# Redesigning a two-helix binder against a LuxR-type helix-turn-helix domain

This site poses a mixed chemical problem. Greasy side chains and tyrosines form the parts a binder can bury itself against, but charge surrounds them: acidic residues near one end, and a cluster of arginines and lysines near the other. A binder has to fill the nonpolar surface without stranding its own charges beside matching ones.

The target is the HTH luxR-type domain-containing protein from Oscillospiraceae. All structures and binding effects described here come from computation; none has been measured.

Target sequence: MEPRTLEELYRRYAGELYLYAYSLCQNEAQAQDLTAEAFCRALLALDGADAGWRSWLYKVCRNLWLDQVRRSRRLAPEPPGPELAAEGDVLEELLQEERRRAVYRAVQALSPVDREIVTLHYYGGLSLKEAGEAMGLTPGAARTLLCRARKKLKSRLEGQI

Starting binder sequence: NLEKLFEEFYELREEYKFLEKKAEESKDPADKKKTKKKLKKVYKKLKKVFKKIISLYLDENGGETLNKAFEKLEEFAKQ

The binder is a small protein whose contacts come mainly from two helices. Helix 1 places Phe6, Phe9 and Tyr16 against target residues including Leu6, Tyr10, Leu43 and Leu44. Helix 2 runs from the acidic end, where binder Lys47 and Lys51 meet target Asp33, to the basic end, where binder Phe70, Leu73 and Phe76 lie among Val103, Tyr122 and Arg150. Each round compares a substitution with the parent sequence, meaning the best design so far.

## Leucine in place of Tyr16

This round puts leucine in place of Tyr16, on helix 1 of the binder. The variant is predicted to bind more weakly, so the parent sequence stays. Both side chains rest on target Leu44, but leucine is smaller and has neither ring nor hydroxyl, which may be why it serves less well. Nearby, binder Arg13 also loses its hydrogen bond to the backbone of target Leu43.

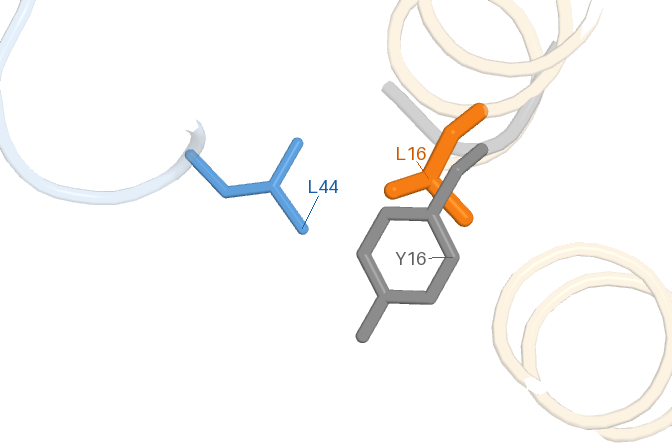
Leucine (orange) in place of binder Tyr16 (gray), beside target Leu44 (blue). Only one of the repeated predictions is pictured each time, with dashes for its possible hydrogen bonds; the description keeps to bonds found in a majority of the models.

## Histidine in place of Tyr10

Here histidine takes the place of Tyr10, further up helix 1. The substitution is computed to be neutral, and it is not carried forward. The old tyrosine lies against target Pro3 and Leu6. Histidine keeps both, reaches Glu2, and its side chain hydrogen-bonds to the backbone of Met1. The new polar contact perhaps only offsets the loss of the larger aromatic ring.

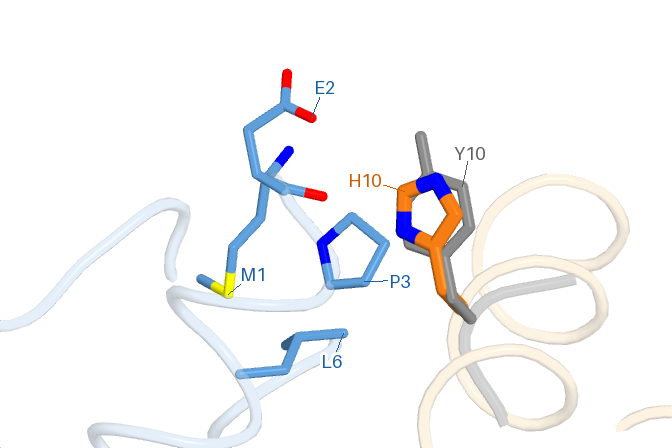
Histidine in place of binder Tyr10, with target Met1, Glu2, Pro3 and Leu6.

## Isoleucine in place of Phe6

Isoleucine replaces Phe6, near the start of helix 1. No clear change in binding is predicted, and the parent sequence stands. Phenylalanine touches target Glu7 and Tyr10; isoleucine, smaller and not aromatic, keeps only Tyr10. Since both are nonpolar, the contact with Tyr10 may be enough to hold the balance.

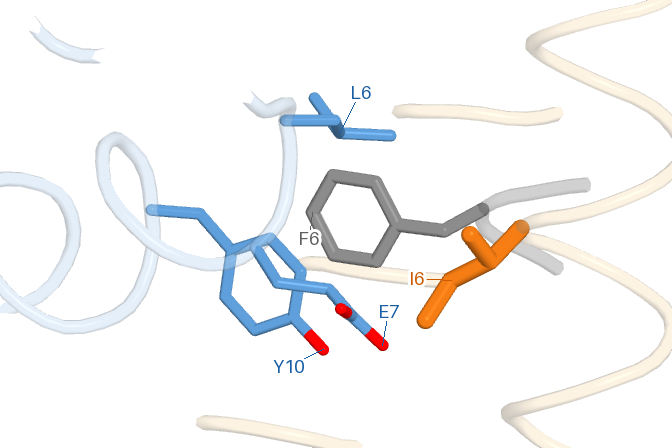
Isoleucine in place of binder Phe6, with target Leu6, Glu7 and Tyr10.

## Methionine in place of Phe50

Methionine goes in for Phe50, on the part of helix 2 that faces the target's Phe39 region. This variant is predicted to bind more tightly and becomes the new parent sequence. Phenylalanine touches target Tyr10, Ala36, Phe39, Cys40 and Leu43, whereas methionine keeps only Ala36, Phe39 and Cys40. The contact list therefore does not explain the gain. One possibility is that an unbranched, nonpolar chain suits this greasy patch better than a rigid ring.

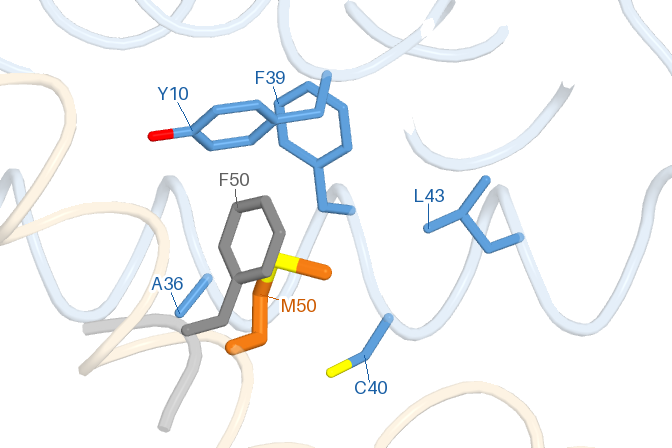
Methionine in place of binder Phe50, with target Tyr10, Ala36, Phe39, Cys40 and Leu43.

## Asparagine in place of Gln79

This substitution sets asparagine in place of Gln79, the last residue of the binder, in a loop. It is computed to be neutral, so Gln79 remains. Before and after, the residue's own backbone hydrogen-bonds to target Lys154. A contact made by the backbone need not depend on which side chain is present, which fits the result.

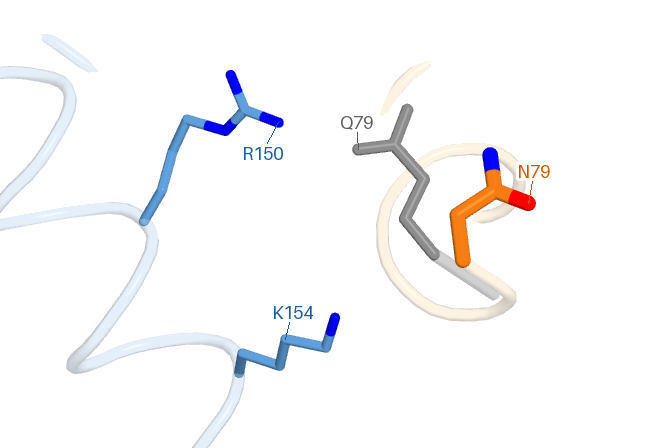
Asparagine in place of binder Gln79, with target Arg150 and Lys154.

## Glutamate in place of Lys51

Glutamate stands in for Lys51, on helix 2 beside the target's acidic end. Binding is predicted to be about the same, and the parent sequence is kept. Lysine forms a salt bridge with target Asp33 and touches Ala36; glutamate gives up both and brings a negative charge close to Asp33. On charge alone a penalty would be expected. Binder Lys47, which also pairs with Asp33, may soften the effect.

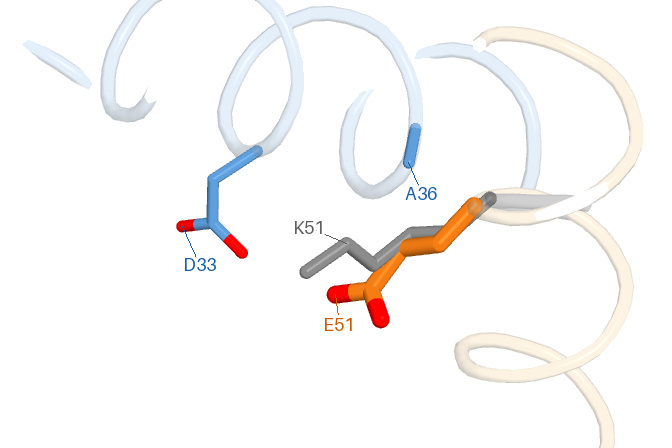
Glutamate in place of binder Lys51, with target Asp33 and Ala36.

## Leucine in place of Ile53

Leucine replaces Ile53, on helix 2 where it passes target Tyr10. The change is computed to be favorable, and the parent sequence now carries it along with Met50. Residue 53 itself behaves as before: its side chain rests on target Tyr10 and its backbone hydrogen-bonds to the same residue. Elsewhere, binder Leu2 gains contact with Tyr10 while binder Ile54 loses it. These contacts give no firm reason for the improvement; the two side chains are equally greasy and differ only in shape.

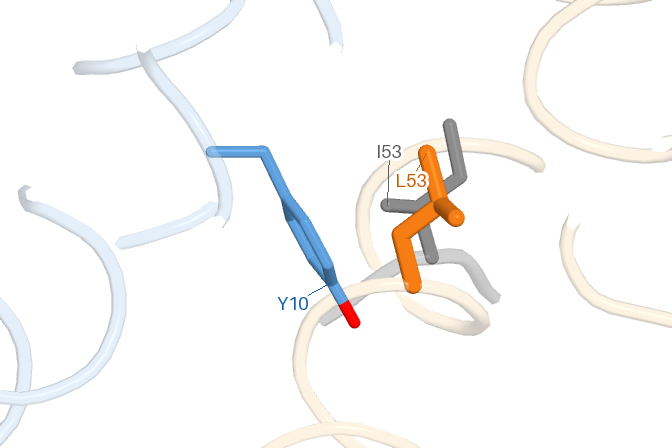
Leucine in place of binder Ile53, beside target Tyr10.

## Tyrosine in place of Arg13

Tyrosine is placed at Arg13, on helix 1 near the loop that holds target Asp47. The prediction shows no clear difference, and arginine stays. Arginine forms a salt bridge with Asp47, and its side chain hydrogen-bonds to the backbones of target Leu43 and Leu46. Tyrosine drops all of these but still covers Met1 and Leu44. Its aromatic surface may make up for the lost polar contacts.

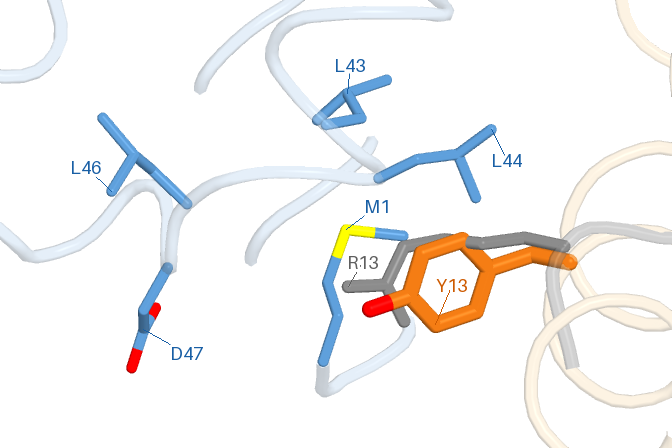
Tyrosine in place of binder Arg13, with target Met1, Leu43, Leu44, Leu46 and Asp47.

## Asparagine in place of Gln79, in the updated parent sequence

Asparagine is tried again in place of Gln79, now alongside Met50 and Leu53. Once more the substitution is computed to be neutral, and it is not adopted. This time the glutamine side chain hydrogen-bonds to target Arg150, and the shorter asparagine loses that bond. The backbone bond to Lys154 persists, so the side-chain bond seems to add little.

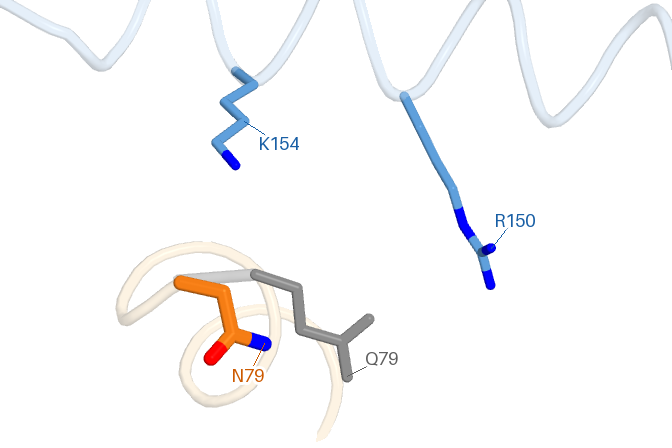
Asparagine in place of binder Gln79 in the updated parent sequence, with target Arg150 and Lys154.

## Leucine in place of Lys72

Leucine takes over from Lys72, on helix 2 near target Tyr122. Predicted binding is essentially unchanged, and the parent sequence stays. Lysine lies against Tyr122, while the shorter leucine only grazes it. Around it, the salt bridge to target Arg100 passes from binder Glu74 to Glu71. That charge pairing survives in a new form, which may help explain the even result.

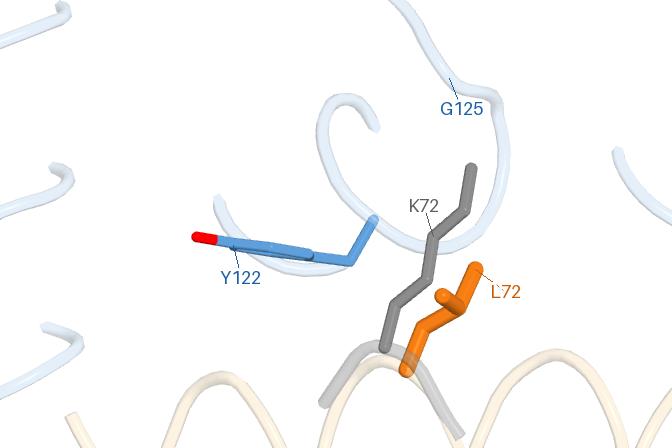
Leucine in place of binder Lys72, with target Tyr122 and Gly125.

## Methionine in place of Phe70

Methionine replaces Phe70, on helix 2 amid the target's Val103 and Tyr104 surface. The variant is predicted to bind more tightly and becomes the parent sequence. Phenylalanine touches target Val103, Tyr104 and Tyr123; methionine holds all of these and adds Leu95 and Arg100. A flexible nonpolar chain may follow this mixed surface more closely than a flat ring.

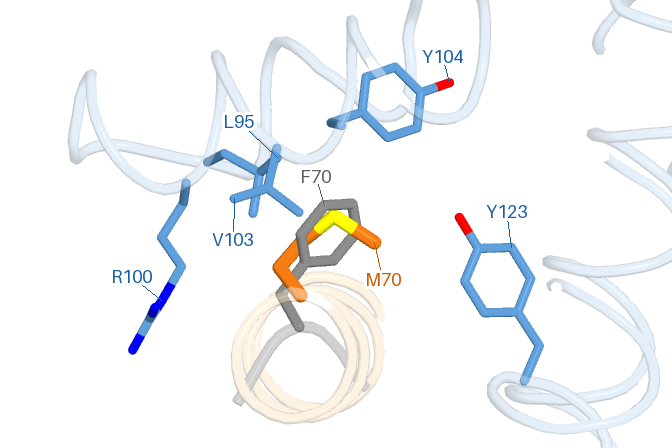
Methionine in place of binder Phe70, with target Leu95, Arg100, Val103, Tyr104 and Tyr123.

## Methionine in place of Leu46

Methionine is substituted for Leu46, on helix 2 facing target Leu44. It is computed to be neutral, and leucine is retained. Both side chains rest on Leu44, and both are nonpolar and similar in size, so an even result is unsurprising. Binder Lys17 loses its salt bridge with target Asp47, with no evident cost.

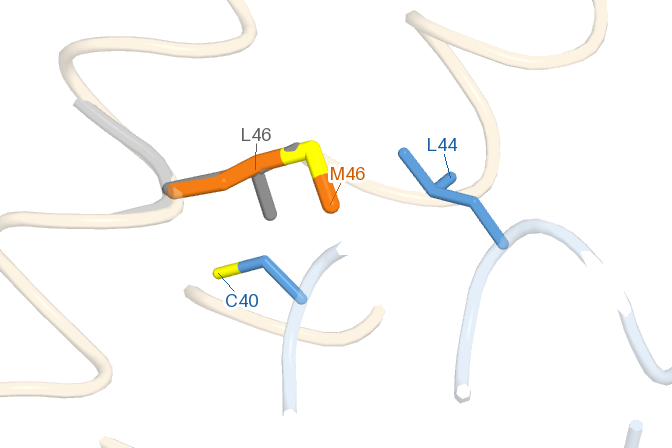
Methionine in place of binder Leu46, with target Cys40 and Leu44.

## Arginine in place of Glu71

Arginine goes in at Glu71, on helix 2 close to the target's basic cluster. No clear change is predicted, and the parent sequence holds. Glutamate only skims target Arg100. Arginine leans against it, but sets two positive charges side by side. The added contact and the charge repulsion may roughly cancel.

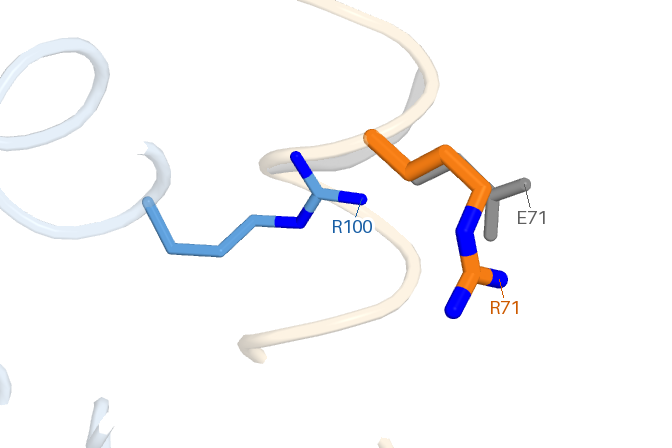
Arginine in place of binder Glu71, beside target Arg100.

## Glutamine in place of Ala77

Glutamine fills the place of Ala77, near the end of helix 2. Binding is computed to be about equal, and alanine stays. Alanine touches target Leu153. The larger glutamine instead meets Lys154 and Leu157, and its side chain hydrogen-bonds to the backbone of Lys154. Other contacts nearby are lost, including the one between binder Phe76 and target Leu146, which may offset the gain.

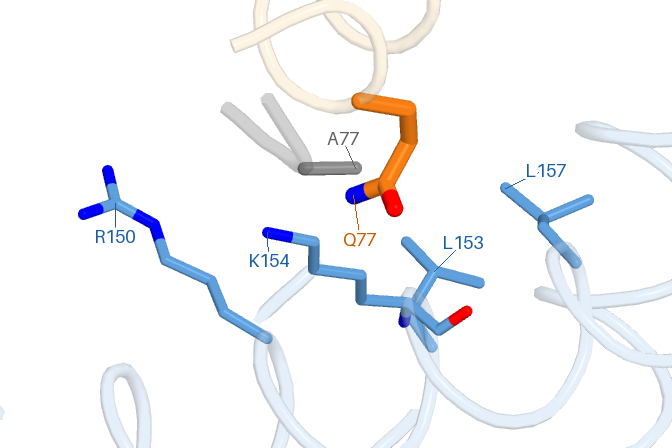
Glutamine in place of binder Ala77, with target Arg150, Leu153, Lys154 and Leu157.

## Aspartate in place of Glu71

Aspartate now replaces Glu71, keeping the negative charge on a shorter side chain. This too is computed to be neutral, and glutamate remains. Aspartate forms salt bridges with target Arg99 and Arg100, where glutamate barely reaches Arg100. Arginine at this position is also neutral, so charge here appears to carry little weight.

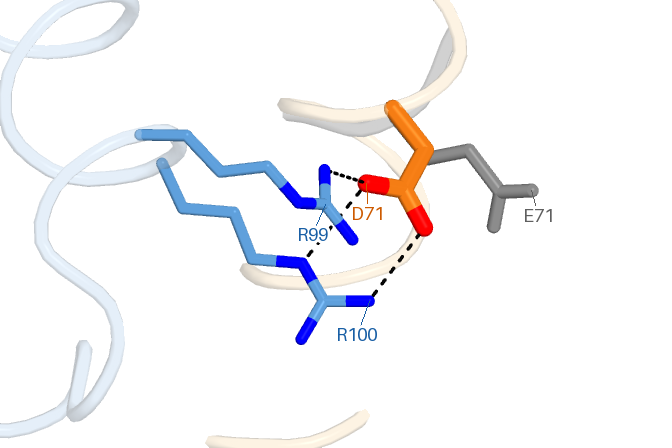
Aspartate in place of binder Glu71, with target Arg99 and Arg100.

## Leucine in place of Ile54

Leucine replaces Ile54, on helix 2 beside target Thr35. The substitution is computed to be unfavorable, and isoleucine stays. Leucine still touches Thr35, adds Gln32, and its backbone hydrogen-bonds to target Tyr10, so the local contacts do not explain the loss. Elsewhere, binder Leu2 loses touch with Tyr10 and binder Tyr57 loses its backbone hydrogen bond to it, which may matter more.

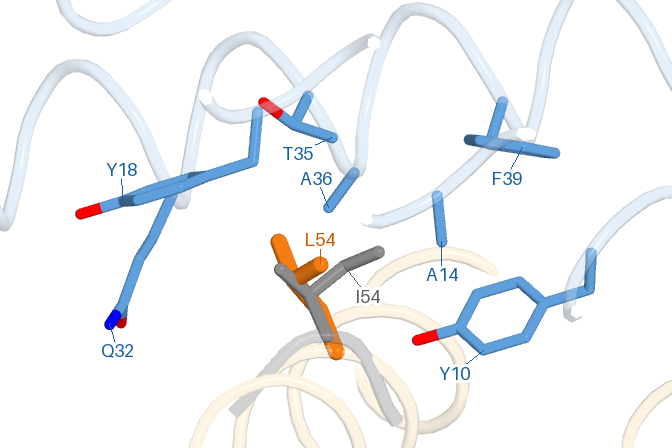
Leucine in place of binder Ile54, with target Tyr10, Ala14, Tyr18, Gln32, Thr35, Ala36 and Phe39.

## The best design

The best design is the starting binder with methionine at 50, leucine at 53 and methionine at 70. It is predicted to bind far more tightly than the start, and its modelled interface is confident.

Final binder sequence: NLEKLFEEFYELREEYKFLEKKAEESKDPADKKKTKKKLKKVYKKLKKVMKKLISLYLDENGGETLNKAMEKLEEFAKQ

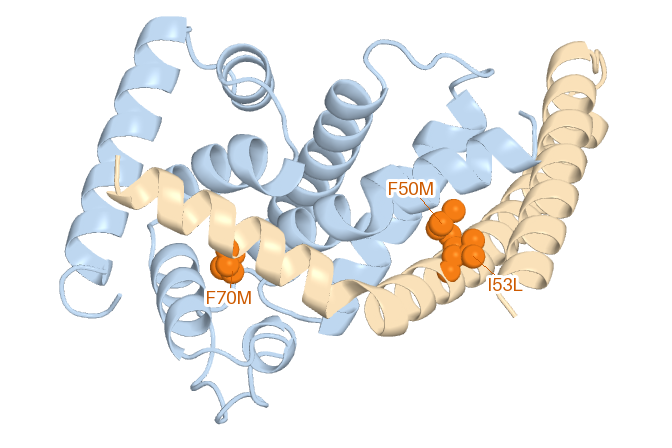
The whole final complex, target pale blue and binder pale orange, with the changed side chains at 50, 53 and 70 as orange spheres.

## What this target wants from a binder

The predictions favor a nonpolar core along helix 2. At binder position 50, against target Ala36, Phe39 and Cys40, and at position 70, against Leu95, Val103, Tyr104 and Tyr123, methionine is preferred to phenylalanine. Beside target Tyr10, shape seems to matter: leucine is favored at 53, yet isoleucine at 54, though the contacts do not settle why. On helix 1, position 16 favors tyrosine over leucine against target Leu44.

Other positions look tolerant. Phe6, Tyr10 and Leu46 each accept the one replacement tried, as do Arg13, Lys51, Lys72 and Ala77, while Glu71 accepts both arginine and aspartate. Gln79 can become asparagine in either background.

Charge still deserves respect. In the final model, Lys47 and Lys51 pair with target Asp33, and Glu74 pairs with target Arg99. Lys47 and Glu74 are never varied, so their importance is untested. New salt bridges or hydrogen bonds at the rim, as at 71 and 77, bring no predicted gain. What the predictions advise against is trimming Tyr16 to leucine, swapping Ile54 for leucine, or judging a substitution by its contacts alone.